# Minibinder substitutions against a Buttiauxella phage baseplate protein

The target is a phage baseplate protein from Buttiauxella.

Target sequence: MKGMNAQTGRPLSGDAHLNQSIINILTTPVGTRVLRRDYGSNLFNLIDSPLDGILVSNIRKETAIAINRWEPRLKIQRVYVLAAGNGFIEVGIEGVNLESSTFFRSGRVRLG

Starting binder sequence: RRLKVKAKKKDGKVTAYLYDEDGNEYKLDFIGDQKYKGKDYDVFFFEAPDEGLFVIYVEFEEDSEEVEMYVDL

All structures and binding outcomes described here are computed predictions, and none is an experimental measurement.

## Glu47 to Asp

Changing Glu47 to Asp in binder strand 5 raises predicted affinity, and this variant becomes the parent. The shorter side chain keeps the hydrogen bond to target Ser57 and the salt bridge to target Arg60, both on a helix. It stops packing against Ser57, and binder Gln34 loosens from target Pro72, so the contacts do not explain the gain.

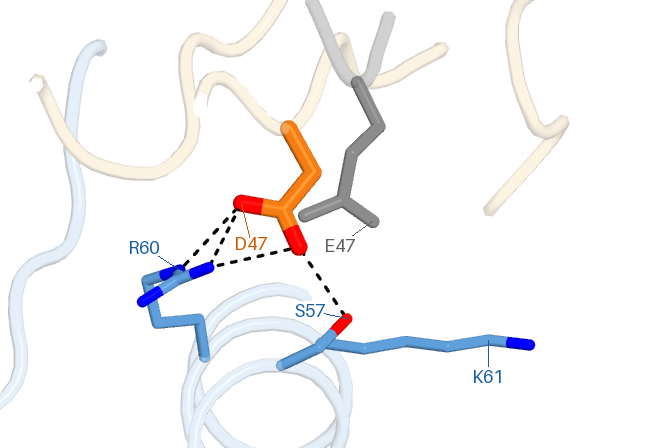
Glu47 to Asp, with the old side chain gray, the new one orange, and target Ser57, Arg60 and Lys61 blue. Here and below, any dashes link polar atoms that lie close in one sampled model; only those that persist from model to model count as bonds in the text.

## Pro49 to Gln and Glu51 to Trp

With Pro49 to Gln in a binder loop and Glu51 to Trp in strand 6, the variant scores below the parent. Proline's glancing contact with target Arg60 disappears, as does the hydrogen bond from the backbone of position 51 to target Arg78. Neither replacement finds a lasting partner.

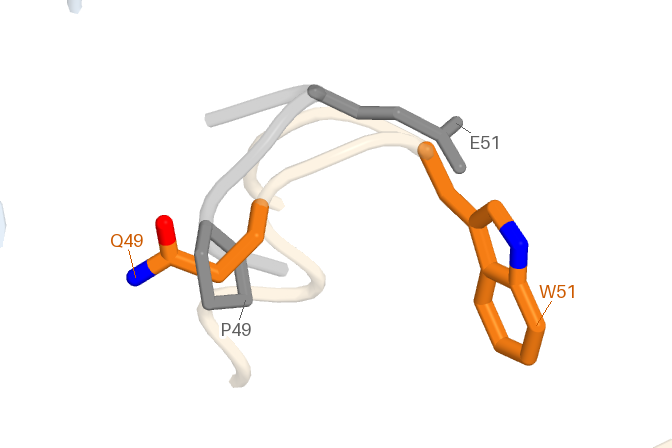
Pro49 to Gln and Glu51 to Trp, with the old binder superimposed on the new pose.

## Gln34 to Tyr

Predicted affinity falls with Gln34 to Tyr in binder strand 4. Glutamine only grazes target Asn68 and Pro72, whereas tyrosine rests against target Lys75. The added packing brings no net benefit, perhaps because the ring fits less well beside Asn68.

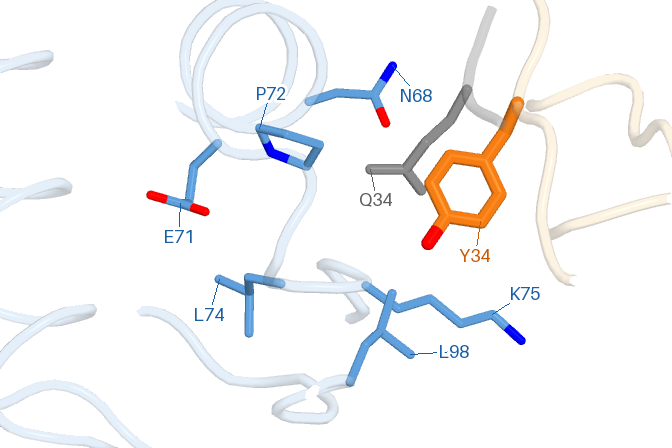
Gln34 to Tyr among target residues including Asn68, Pro72 and Lys75.

## Val43 to Asn and Tyr57 to Phe

Val43 to Asn in binder strand 5, together with Tyr57 to Phe in strand 6, is strongly disfavored by the calculation. The variant cannot be placed reliably on the target. In the parent, Val43 brushes target Asn68, while Tyr57 lies against target Lys75 and hydrogen-bonds to the Ile76 backbone. Phenylalanine lacks the hydroxyl for that bond, though either substitution could be responsible.

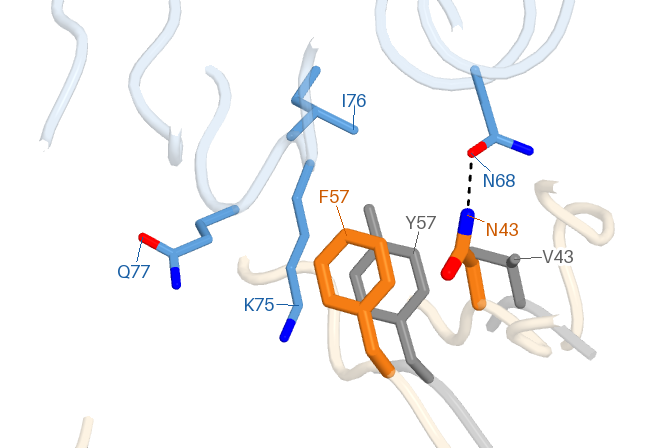
Val43 to Asn and Tyr57 to Phe, with target Asn68, Lys75, Ile76 and Gln77.

## Ile31 to Phe and Leu53 to Asn

A variant carrying Ile31 to Phe in strand 4 and Leu53 to Asn in strand 6 comes out far behind in the prediction, with no dependable binding geometry. The parent's Ile31 covers target Ala64 and Ile65. Its Leu53 sits against target Arg60, Lys61 and Val79, pairing backbones with Val79. Extra bulk at one position or polarity at the other may disrupt this nonpolar packing.

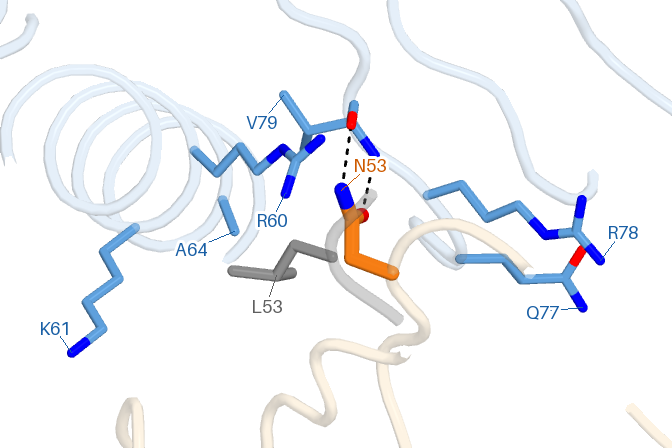
Leu53 to Asn, with target residues including Arg60, Lys61 and Val79.

## Asp47 to Asn and Glu51 to Val

Predicted affinity is much lower when the binder takes Asp47 to Asn and Glu51 to Val, and the complex becomes uncertain. Neutral asparagine cannot keep the salt bridge to target Arg60. Position 51 bonds to target Arg78 through its backbone, so valine's share is harder to judge.

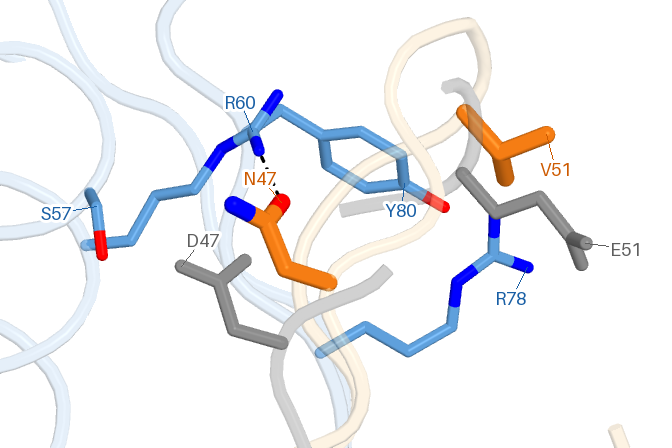
Asp47 to Asn and Glu51 to Val, with target Ser57, Arg60, Arg78 and Tyr80.

## Asp47 to Phe

Binder Asp47 to Phe scores far below the parent, leaving no trustworthy docked arrangement. A phenyl ring can replace neither the hydrogen bond to target Ser57 nor the salt bridge to Arg60, which suggests that this site calls for a compact acid.

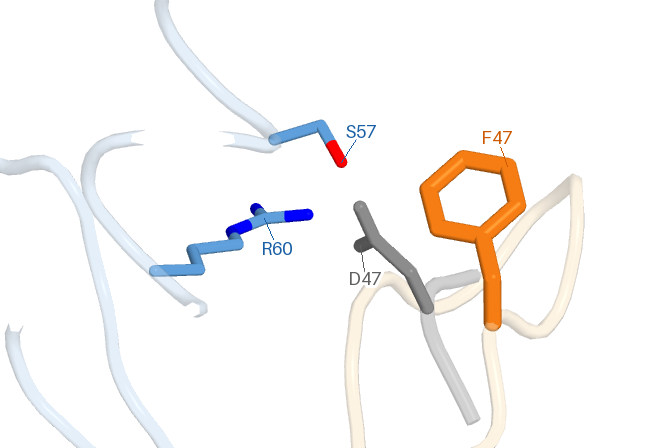
Asp47 to Phe beside target Ser57 and Arg60.

## Tyr36 to Gln

With Tyr36 to Gln in binder strand 4, predicted affinity falls sharply and the binder's placement is unresolved. Tyrosine leans on target Lys75 and Leu98. A flexible amide probably cannot cover their hydrocarbon surfaces as its ring does.

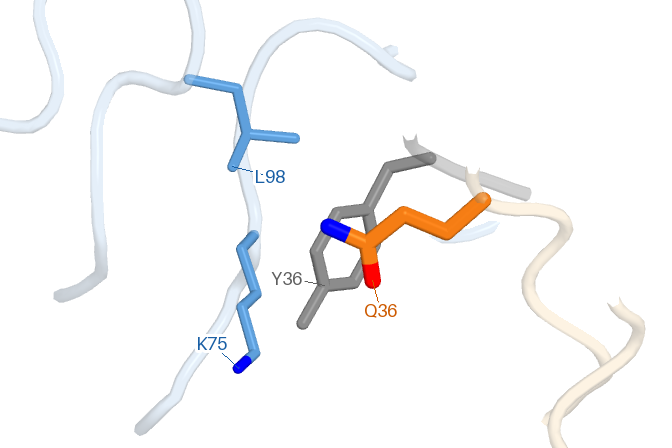
Tyr36 to Gln near target Lys75 and Leu98, with the variant superimposed on the parent's pose.

## Tyr36 to Trp and Gly52 to Glu

The calculation disfavors Tyr36 to Trp combined with Gly52 to Glu in binder strand 6. Tryptophan retains packing with target Leu98 but loses Lys75. Where glycine skims target Arg60 and Val79, glutamate forms a salt bridge to Arg78, and the backbone of binder Glu51 gains a hydrogen bond to Arg60. These additions apparently fail to offset the cost of the pair.

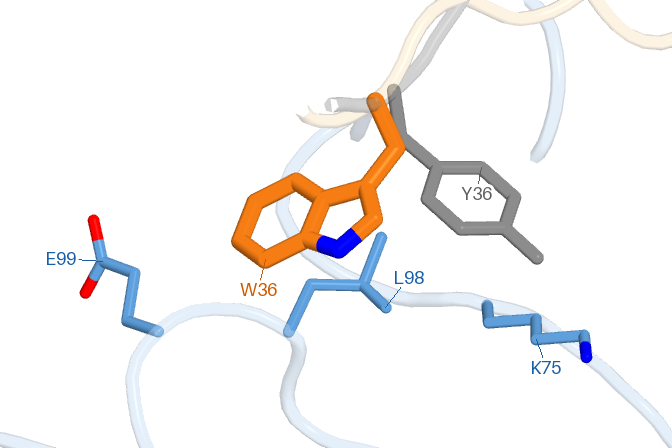
Tyr36 to Trp, with target Lys75, Leu98 and Glu99.

## Gln34 to His, Val43 to Thr and Val55 to His

Together, Gln34 to His, Val43 to Thr and Val55 to His put the binder far behind in the prediction, without a reliable complex. The parent's Gln34 and Val43 touch the target lightly, but Val55, in strand 6, packs against target Ile76 and Gln77 and pairs backbones with Gln77. A polar ring may fit poorly there, although its effect is not isolated.

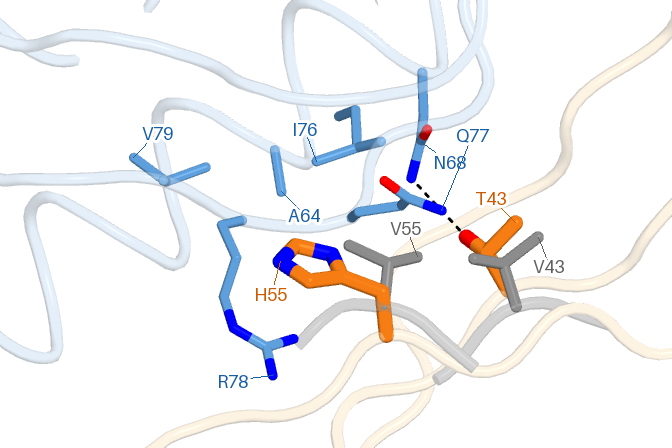
Val55 to His and Val43 to Thr, with target residues including Asn68, Ile76 and Gln77.

## Gly52 to Glu and Val55 to Leu

Predicted affinity is lower with binder Gly52 to Glu and Val55 to Leu. Glutamate again bridges to target Arg78, while leucine keeps target Ile76 and trades Gln77 for Ala64. Binder Asp29 and Phe45 gain packing against target Lys61 and Arg60, respectively. However, the backbone bonds to target Gln77 and Val79 vanish, suggesting that strand pairing outweighs the added packing.

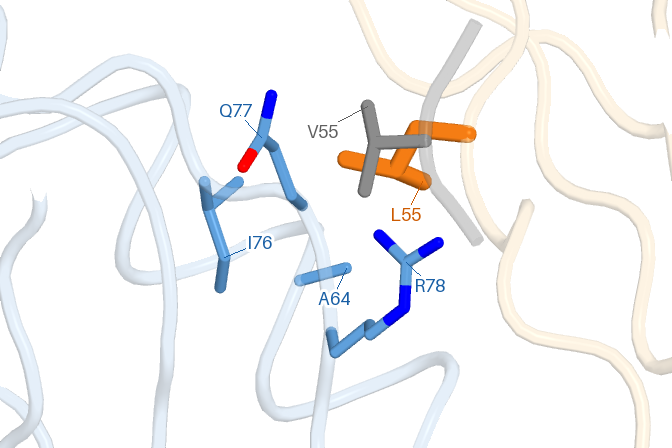
Val55 to Leu, with target Ala64, Ile76, Gln77 and Arg78.

## Phe30 to Tyr, Phe45 to Val and Phe54 to Tyr

With Phe30 to Tyr, Phe45 to Val and Phe54 to Tyr, in binder strands 4, 5 and 6, predicted affinity rises greatly, and all three are carried forward. Position 30 has no stable target contact before or after, and position 54 stays against target Arg78. Position 45 gives up target Lys61 for a faint contact with Ala64.

Binder Asp29 and Ile31 now pack against Lys61, and binder Gln34 against target Pro72. The smaller valine may let strand 4 settle onto the target helix, but no single substitution can be credited.

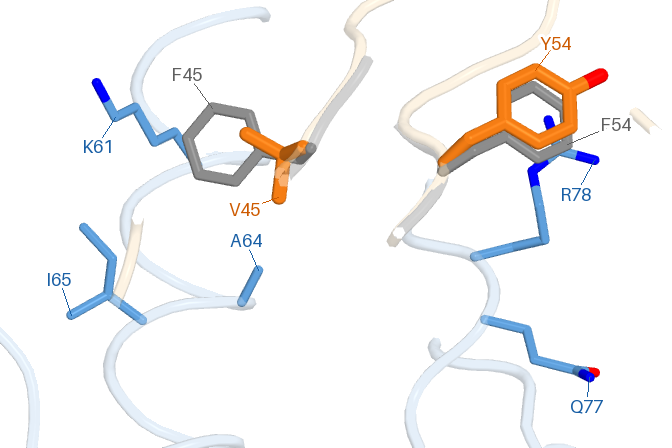
Phe45 to Val and Phe54 to Tyr, with target residues including Lys61, Ala64 and Arg78.

## Gln34 to Asn and Tyr57 to Thr

The variant with Gln34 to Asn and Tyr57 to Thr scores far below the new parent and has no well-defined binding mode. In that parent, Gln34 hydrogen-bonds to both the side chain and backbone of target Asn68, and Tyr57 bonds to the backbone of target Ile76. The replacements remain polar but may be too short to reach.

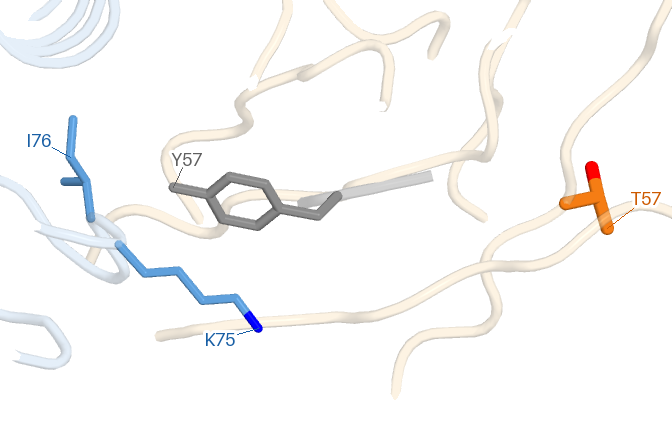
Tyr57 to Thr near target Lys75 and Ile76, with the variant overlaid on the parent's pose.

## Leu53 to Val

Binder Leu53 to Val lowers predicted affinity steeply. Valine retains packing with target Arg60 and backbone pairing with Val79, but loses packing with Lys61 and Val79 and the backbone's hydrogen bond to Arg78. Hydrophobicity alone seems insufficient without leucine's reach.

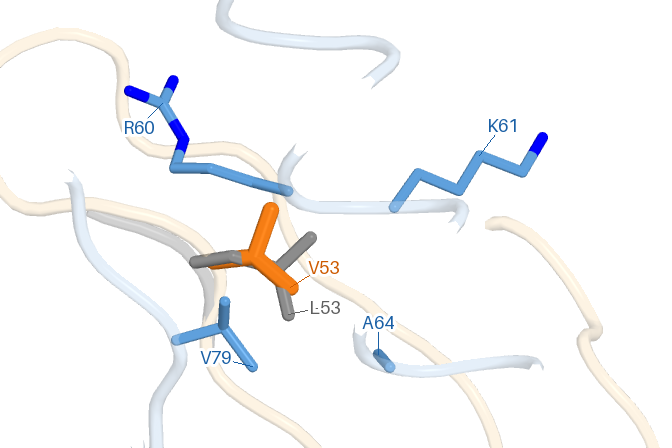
Leu53 to Val, with target Arg60, Lys61, Ala64 and Val79.

## Asp33 to Lys and Met69 to Gln

Asp33 to Lys in binder strand 4, with Met69 to Gln in strand 7, comes out ahead in the prediction and gives the next parent. Position 33's backbone hydrogen bond to target Asn68 fades to a light touch, and neither residue at 69 steadily engages the target. Packing of binder Ile31 with target Lys61, and of binder Gln34 with target Pro72, is also lost. The contacts leave this improvement unexplained.

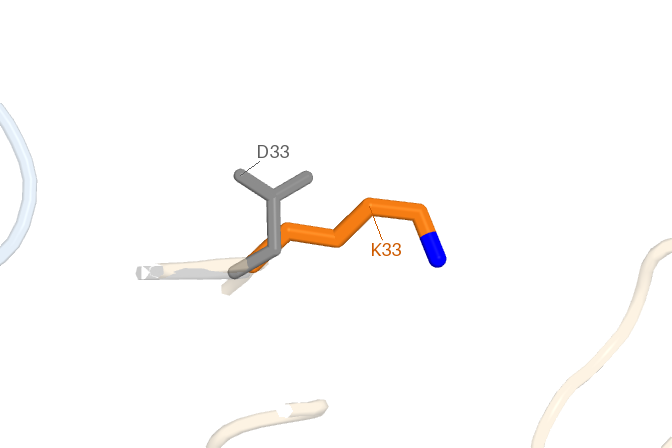
Asp33 to Lys, with no target residue near enough to be drawn.

## Gly52 to Glu

On its own, binder Gly52 to Glu is heavily disfavored by the calculation. Glycine's slight contacts give way to a salt bridge with target Arg78 and packing against Tyr80, and binder Gln34 regains target Pro72. Yet the backbones of binder Glu51 and Leu53 both lose their hydrogen bonds to Arg78, with Glu51 turning to target Arg60. Glutamate may draw the arginine away from a more favorable arrangement.

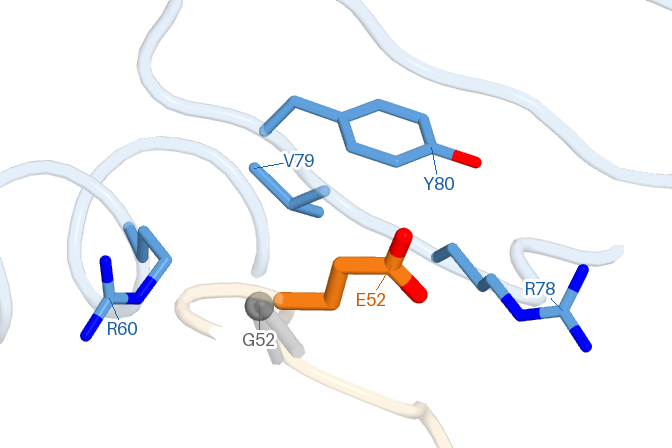
Gly52 to Glu, with target Arg60, Arg78, Val79 and Tyr80.

## The resulting design and the target's preferences

The best design carries Glu47 to Asp, Phe30 to Tyr, Phe45 to Val, Phe54 to Tyr, Asp33 to Lys and Met69 to Gln. Its predicted affinity is far higher than the starting binder's, and its interface is modelled with confidence.

Final binder sequence: RRLKVKAKKKDGKVTAYLYDEDGNEYKLDYIGKQKYKGKDYDVFVFDAPDEGLYVIYVEFEEDSEEVEQYVDL

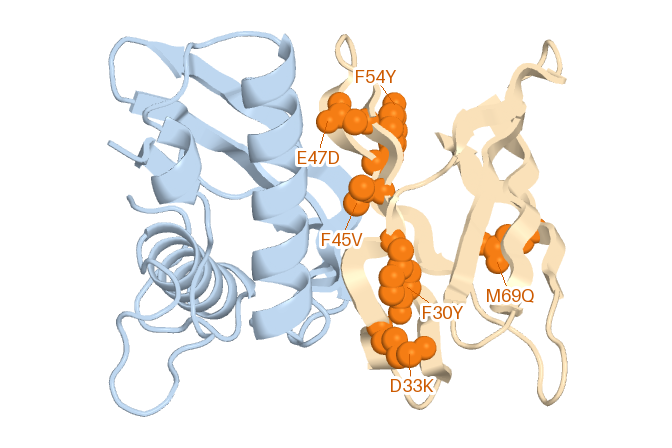
The whole final complex, with the target pale blue, the binder pale orange and side chains that differ from the start as orange spheres.

The predictions favor a binder that pairs with the target's strand while covering the neighboring helix. Binder Leu53 and Val55 supply aliphatic packing and backbone bonds to target Val79 and Gln77. Tyrosines at binder positions 36 and 57 pack against target Lys75 and hydrogen-bond to the target backbone, while an aromatic ring at 54 rests on target Arg78.

Along the helix, the favored binder offers a short acid at 47 to target Ser57 and Arg60, an acid at 29 to Lys61, isoleucine at 31 to Ala64 and Ile65, and glutamine at 34 to Asn68. It has compact valines at 43 and 45, though neither position is tested alone.

The predictions argue against shortening binder Leu53, replacing Tyr36 with an amide, or putting phenylalanine at 47 or tyrosine at 34. They also favor keeping glycine at 52, since every variant with glutamate there falls behind despite its new salt bridge.